# Shaping a minibinder against alkylmercury lyase

A glutamate on a strand of Staphylococcus alkylmercury lyase offers a negative charge beside a loop bearing isoleucine and proline. The starting design, a 68-residue minibinder, lies across both. All structures and outcomes here are computational predictions, not experimental measurements.

Target: MNFQSNLTVEERELRSRLMDKLITQTNQPVPFESEYQCLLDKNVIVLENNQVISVYPISAIPTNKKVYVKGRQQPIFAMCAIDAIGIHYTLDCPISIESEDELTGVPLHLEVNHHQVINRTNHDIYVLYKEVCTLEKCHENCCPYIHFFVSQDNIVQYLKNNKECQTYQILNLDEANQIAYQLFH

Starting binder: MRIDPEDYRAFVERFPAYRFVFRSAARNEELFVAFIRYFKARGQAEELYRYFGRYPRLRRLFERVLRE

Predicted structure:
């Protein structure tokens, strides 16, 4: 399962241009146009009120997964922890990620380069992963649960507060990176 | 600060596309300010206020953003 492999060359170019619009316009939604229908049909974009609010892995909506690239002061937002790492693969560039433990708000900082994640935080970092069985409505069904944490204990406590998340895995950063690679490379 | 679960549920029912972000925003003032700015740019800050303006800490953030 991959956000790029089912796209034609023309569809990949369209996705890239739409993504550039989101990045260039300081993460504002882009009006939907009929030429984008193929991306919607393939679950590459998310619409709200006839506006494109996301082109995976990039969100126009502000989040606590902030991704920085060289030459740009404004962050790119990601919907979930896997998307944040995935931006490295989609944009084919070094990135840094600033986020927080979803339960406690403890800040964290990661760098992704050469297909490797480097942890710059004084904690081991874990990702709660709800398996993506389908790309359809992933932003409603999976992304609300896929976060960074600074301990496994914090994941356990988070799950007590979010009991609807029944099928999950606790990943280390290397395992999370492998999933991001599979989805976005 | 504690948000009534019914307010979260009502918000998500009205704005299901935003489910992935809102719980985080309620706990992080910088993020909530960015979220208000996002809704303000779309002409929807007053609608967002109806869900969360009754919480004094969040109301102060609305007042801050709407003065800009």
């Amino acid at each position: 399962m991959n956000f790029q492999s089912n796209l034609t060359v023309e569809e990949r170019e369209l996705r890239s241009r739409l993504m550039d619009k989101l990045i260039t316009q300081t993460n504002q939604p882009v009006p939907f146009e009929s030429e984008y229908q193929c991306l919607l049909d393939k679950n590459v974009i998310v619409l709200e009120n006839n506006q494109v609010i996301s082109v995976y892995p990039i969100s126009a909506i502000p989040t606590n997964k902030k991704v920085y690239v060289k030459g740009r002061q404004q962050p790119i937002f990601a919907m979930c922890a896997i998307d944040a790492i995935g931006i490295h693969y989609t944009l084919d560039c070094p990135i840094s990620i600033e986020s927080e433990d979803e339960l406690t708000g403890v800040p964290l900082h990661l760098e992704v380069n050469h297909h490797q994640v480097i942890n710059r935080t004084n904690h081991d970092i874990y990702v709660l992963y709800k398996e993506v069985c389908t790309l359809e409505k992933c932003h409603e069904n999976c992304c609300p649960y896929i976060h960074f944490f600074v301990s496994q204990d914090n994941i356990v406590q988070y799950l007590k507060n979010n009991k609807e998340c029944q099928t999950y895995q606790i990943l280390n950063l290397d395992e999370a990176n492998q999933i991001a690679y599979q989805l976005f490379h | 600060m504690r948000i009534d679960p019914e307010d979260y549920r009502a918000f998500v029912e009205r704005f299901p596309a935003y489910r992935f972000v809102f719980r985080s925003a309620a706990r992080n003032e910088e993020l909530f300010v960015a979220f208000i700015r996002y809704f303000k740019a779309r002409g929807q800050a007053e609608e967002l206020y109806r869900y969360f303006g009754r919480y004094p800490r969040l109301r102060r953030l609305f007042e801050r953003v709407l003065r800009e």

Each round edits the binder and compares the result with the baseline, the best design so far. Edits carry forward only when they improve on it.

## 1. What does Y18R+R27F+N28F do?

It scores far below the baseline. The binder's loop residue Y18 hydrogen-bonds to target E48 and packs against E48 and I61, while R27 and N28 make polar contacts with target E102 and E100. Phenylalanine cannot reproduce those side-chain bonds, a possible reason why no reliable pose emerges.

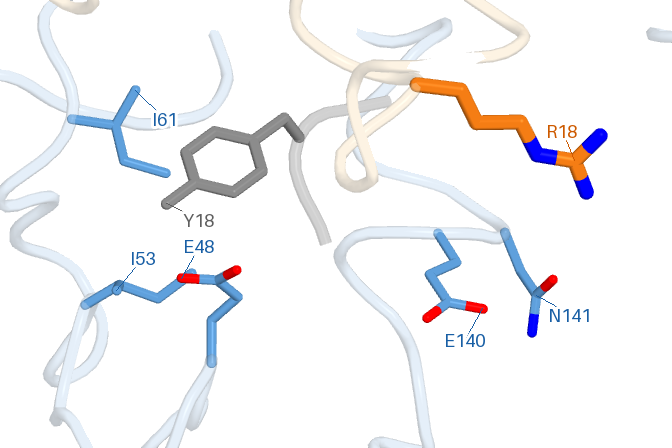
Y18R near target E48, I53 and I61, with the old side chain gray, the new one orange and target residues blue. Throughout, dashed lines are the polar contacts of just the one model drawn; some don't hold up in repeat predictions, and the text doesn't count them.

## 2. How does N28T+L31V+R42K fare?

It underperforms badly in silico, and its placement is uncertain. All three side chains get shorter. They may no longer reach their target partners: E100 for N28, the P62–N64 loop for L31 on helix 3, and E48 for the R42 salt bridge.

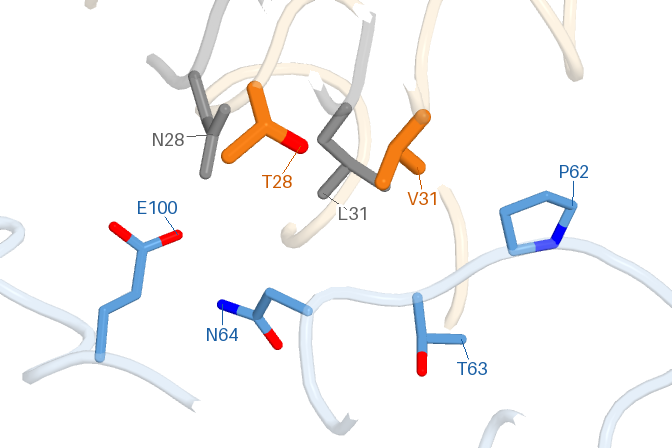
L31V and N28T beside target P62, T63, N64 and E100.

## 3. What follows from S24G+N28R+A34G?

The variant comes out far behind in the prediction, with no dependable pose. Glycines may loosen helices 2 and 3, and G34 gives up the methyl group that rests on target P62. Arginine also replaces N28, a hydrogen-bond partner of target E100.

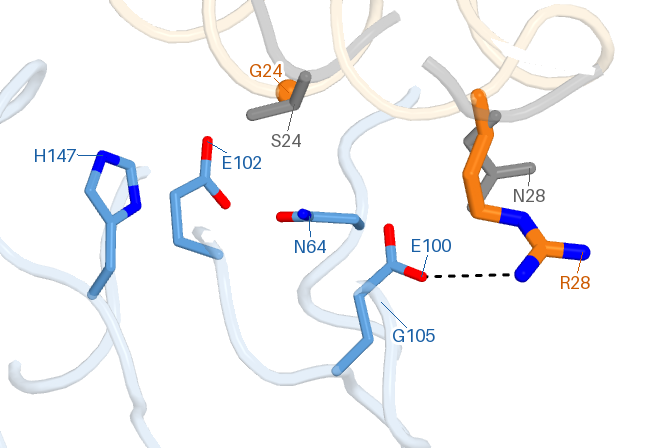
S24G and N28R near target N64, E100 and E102.

## 4. What is the effect of F15K+R27P+Y38H?

It is predicted to be very harmful, and no clear binding mode appears. Proline removes the R27 salt bridge to target E102 and could distort helix 2. Histidine offers less surface than Y38, which covers target P29, I61 and P62. F15 only grazes the target.

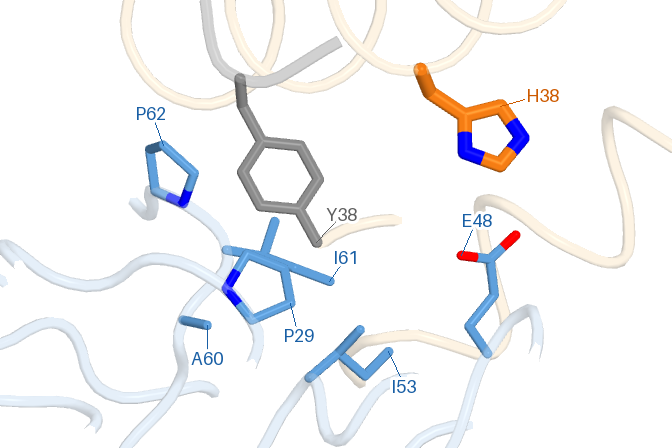
Y38H among target P29, I61 and P62.

## 5. How does R19A+L31M+R42W compare?

It scores about level, so the baseline stays. A19 gives up arginine's bonds to target E140, Y145 and E164. M31 still packs on target T63 and N64, and W42 trades the E48 salt bridge for packing on target P29, N49 and Q51.

Target E48 also loses its hydrogen bond from Y18 but gains one from the A17 backbone. New contacts may offset the losses, and neither arginine appears indispensable.

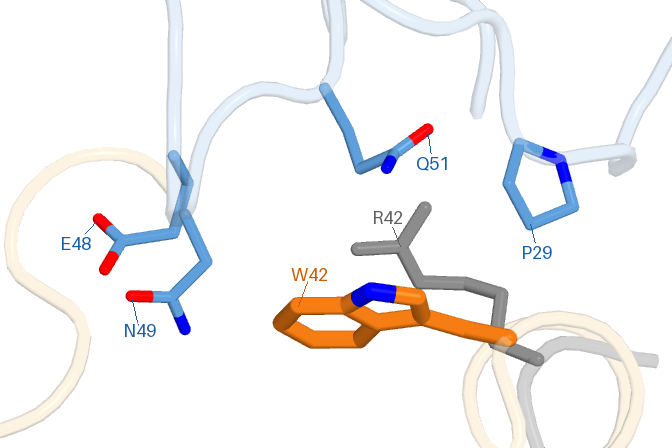
R42W beside target P29, E48, N49 and Q51.

## 6. What happens with L31F?

It is far inferior by the score. L31 fits against target P62, T63 and N64, and this edit alone leaves the model unable to place the binder reliably. Since methionine was tolerated in round 5, a rigid ring probably fits this spot less well than a flexible hydrophobic chain.

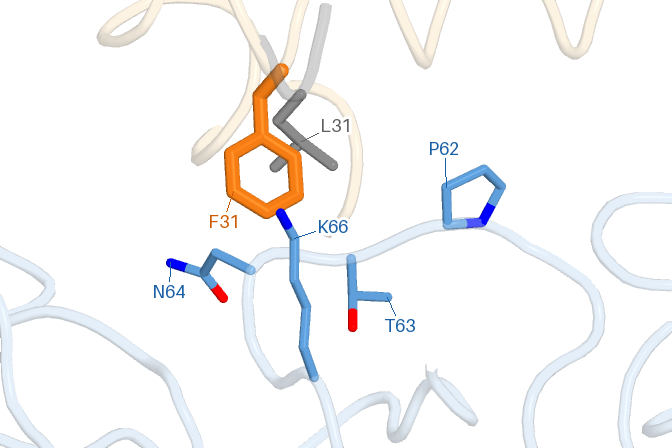
L31F against target P62, T63 and N64.

## 7. Where does P16N+R19H+Q44R land?

It scores far below the baseline, without a settled pose. Histidine is unlikely to keep the R19 salt bridge to target E164, yet round 5 tolerated that loss. P16 and Q44 hardly meet the target, so the contacts leave the drop unexplained.

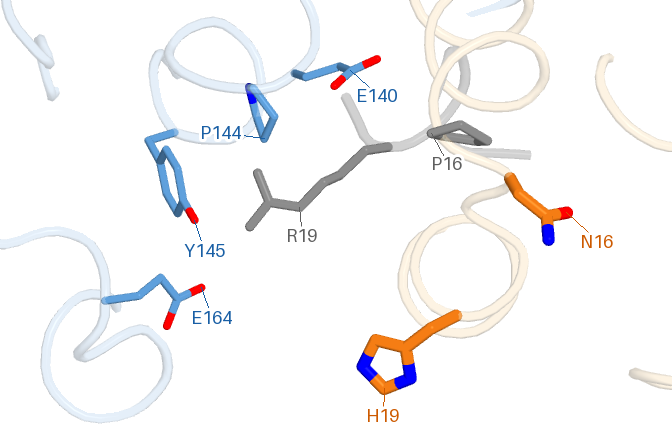
R19H and P16N near target E140, P144, Y145 and E164.

## 8. What comes of S24A+L31Y+Y38F?

The design underperforms heavily in silico. A24 has no lasting contact, Y31 packs on target N64 and K66 instead of P62 and T63, and F38 exchanges target P29 for A60. The binder shifts, pulling F20 off target M79 and P144. A ring at 31 is again a suspect, though it is not isolated here.

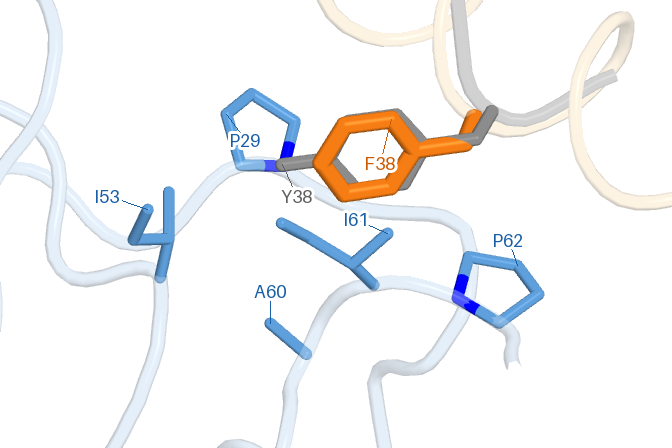
Y38F beside target P29, A60, I61 and P62.

## 9. How does F35W+Y38I perform?

It comes out far behind in the prediction. On helix 3, W35 keeps its contact with target I61 and adds a hydrogen bond to the P62 backbone, but the smaller I38 loses I61. The bonds from Y18 to target E48 and N28 to target E100 also vanish. Gains at W35, F15 and S24 apparently cannot compensate.

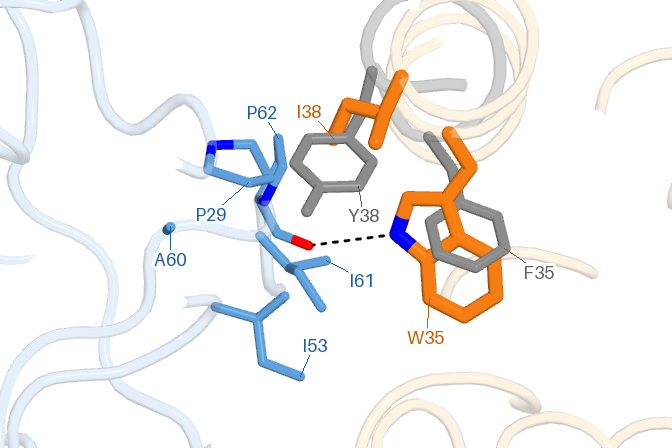
Y38I and F35W near target P29, I61 and P62.

## 10. What does P16E+R23E+S24E change?

It is predicted to do great harm, leaving no trustworthy pose. The original residues only brush the target, but P16 lies near target E140 and S24 near target E102. Adding negative charge beside these glutamates plausibly causes repulsion.

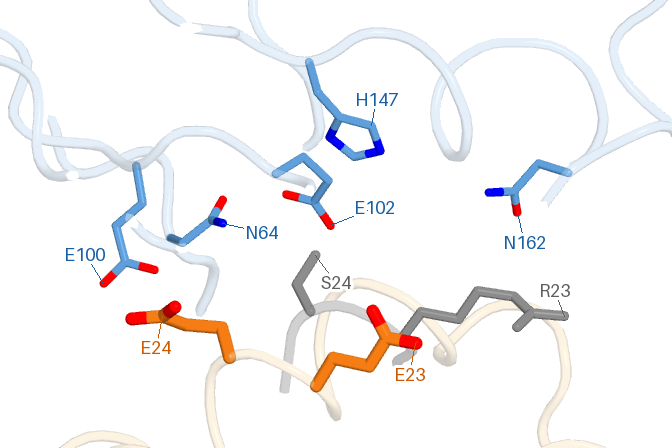
S24E and R23E near target E100, E102 and N162.

## 11. How does F15N+E30W turn out?

It is markedly inferior by the score, and its pose is unresolved. Tryptophan cannot keep the salt bridge from E30 on helix 3 to target K66. F15 makes little target contact, but its ring might support the binder's own fold.

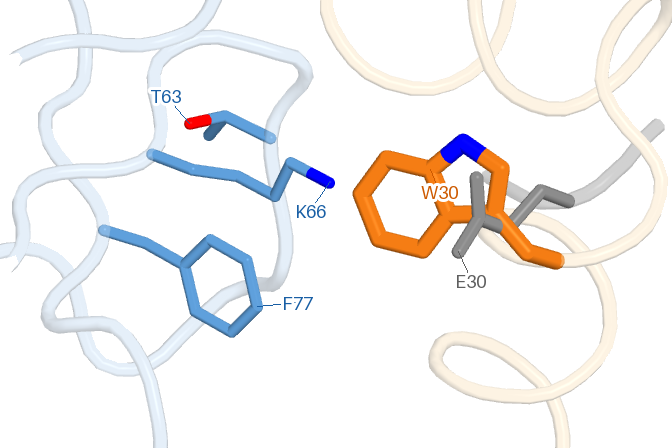
E30W near target T63, K66 and F77.

## 12. What is the result of R23I?

It scores below the baseline. On helix 2, R23 just grazes target N162 and I23 just grazes target E102, while nearby V21 loses its packing on target T63. Arginine's charge may suit these acidic surroundings even without a salt bridge.

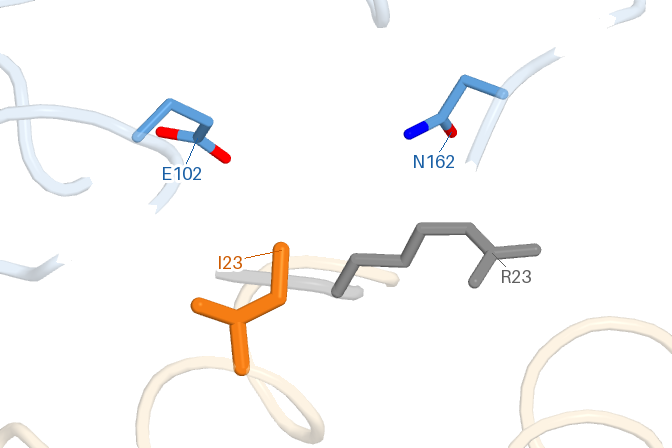
R23I near target E102 and N162.

## 13. How does Y18E+R19L+Q44N measure up?

It falls far behind in the prediction, with no credible pose. E18 would put a negative charge beside target E48 and remove the ring that covers target I61. That seems a likelier cause than losing the polar contacts of R19 or shortening the peripheral Q44.

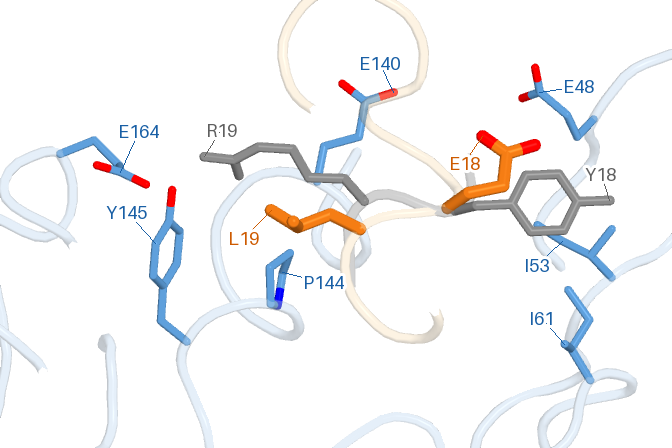
R19L and Y18E near target E48, I61, Y145 and E164.

## 14. What does Y18R+R23M+E30K bring?

It underperforms sharply in silico and cannot be placed with confidence. K30 would face target K66 with a like charge, and M23 removes a charge, as I23 did. Arginine at 18 could pair with target E48, but may not replace tyrosine's packing on I61.

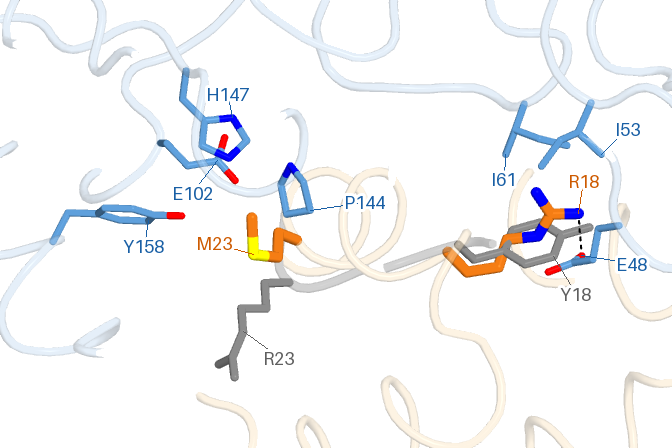
Y18R and R23M near target E48, I61 and E102.

## 15. What difference does A17R make?

It outperforms the baseline in silico and is carried forward. In the loop before helix 2, alanine merely packs on target E48. Arginine forms salt bridges with target E48 and E140 and packs against I53, so its length and charge both seem useful.

Elsewhere, Y38 gains target A60 and A41 gains target Q28. R19 lets go of target E140 and P144, and F20 leaves target T63.

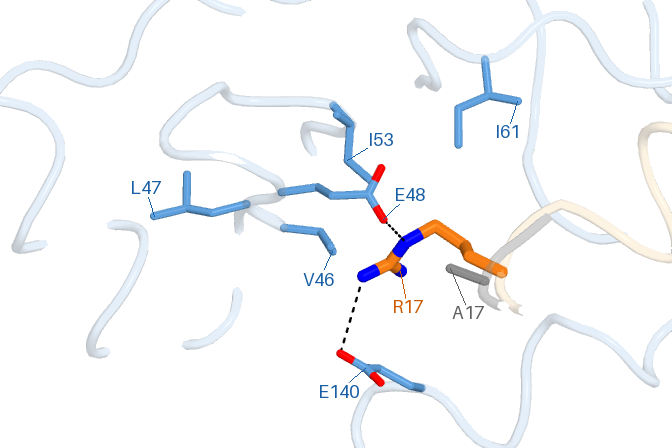
A17R among target E48, I53 and E140.

## 16. How does R17K+R27F+A34F do?

It scores far below the new baseline, with no convincing pose. Lysine keeps the charge at 17 but may not span target E48 and E140. F27 removes a salt bridge, now to target E100, and F34 may crowd target P62. Their separate effects are unknown.

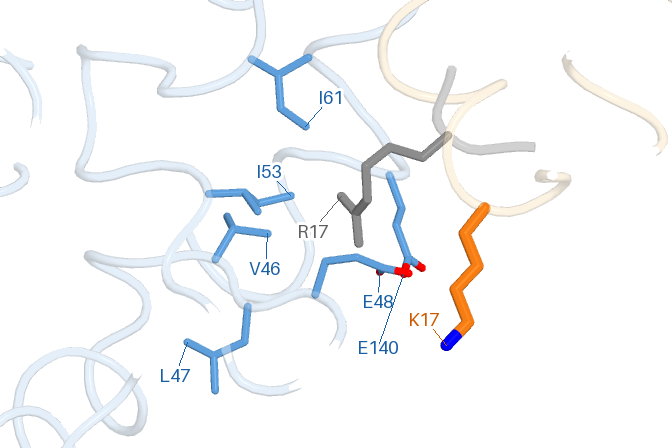
R17K among target E48, I53 and E140.

## 17. What comes of F20N+F35L?

The pair is superior by the score and joins the baseline. On helix 2, F20 packs on target P144, Y145 and N162, whereas N20 hydrogen-bonds to the P144 backbone. L35 keeps phenylalanine's contact with target P62. A small polar group may suit that backbone better than a ring, though either edit could supply the gain.

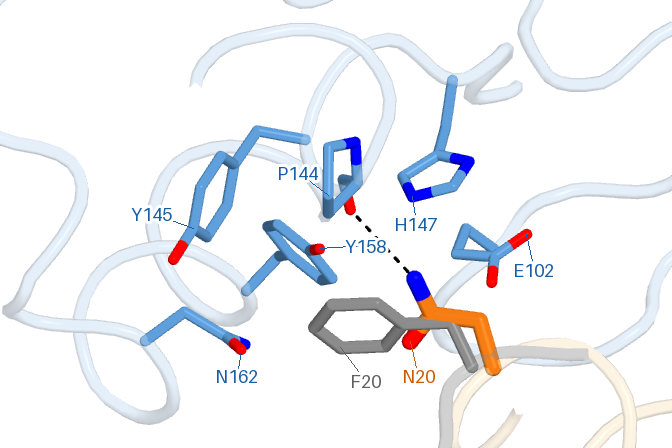
F20N near target P144, Y145 and N162.

## 18. What does Y8F+A26L+A34L do?

It comes out ahead in the prediction and becomes the baseline. L34 keeps alanine's contact with target P62 and extends to F77, plausibly filling hydrophobic space. Positions 8 and 26 have no steady target contact before or after, but could contribute through the fold.

V21 regains target T63, and R27 reaches the target's E102 backbone and G105, while Y38 loses target N27.

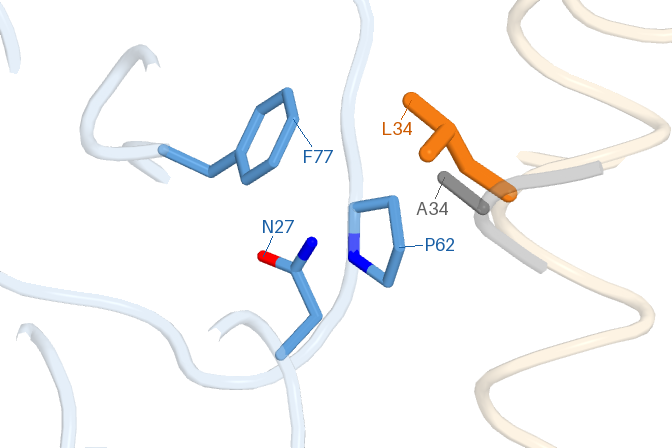
A34L beside target N27, P62 and F77.

## What does this target want from a binder?

The best design carries Y8F+A17R+F20N+A26L+A34L+F35L. It scores far above the start, with a confidently predicted interface.

Final binder: MRIDPEDFRAFVERFPRYRNVFRSALRNEELFVLLIRYFKARGQAEELYRYFGRYPRLRRLFERVLRE

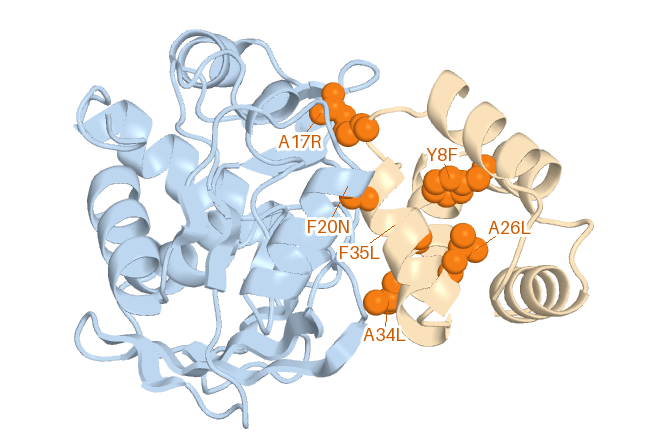
The final complex, with the target pale blue, the binder pale orange and side chains changed from the start as orange spheres.

The predictions favor positive charge and hydrogen-bond donors facing the target's glutamates. R17 has the clearest support, pairing with target E48 while packing on I53. Y18 and R42 also engage target E48, and R27 pairs with target E100. The R19 and R42 salt bridges look more negotiable, having been lost together at no net cost.

Around the target's I61–P62 loop, the predictions favor hydrophobic packing from V21, leucines at 31, 34 and 35, and Y38. Small polar residues complete the interface, with N20 bonding to the target's P144 backbone and S24 to target N64.

The predictions disfavor phenylalanine at 31 and isoleucine at 23, each tested alone. Evidence from combined edits also cautions against replacing Y18, R27 or Y38, putting glycine or proline in the helices, and setting like charges face to face.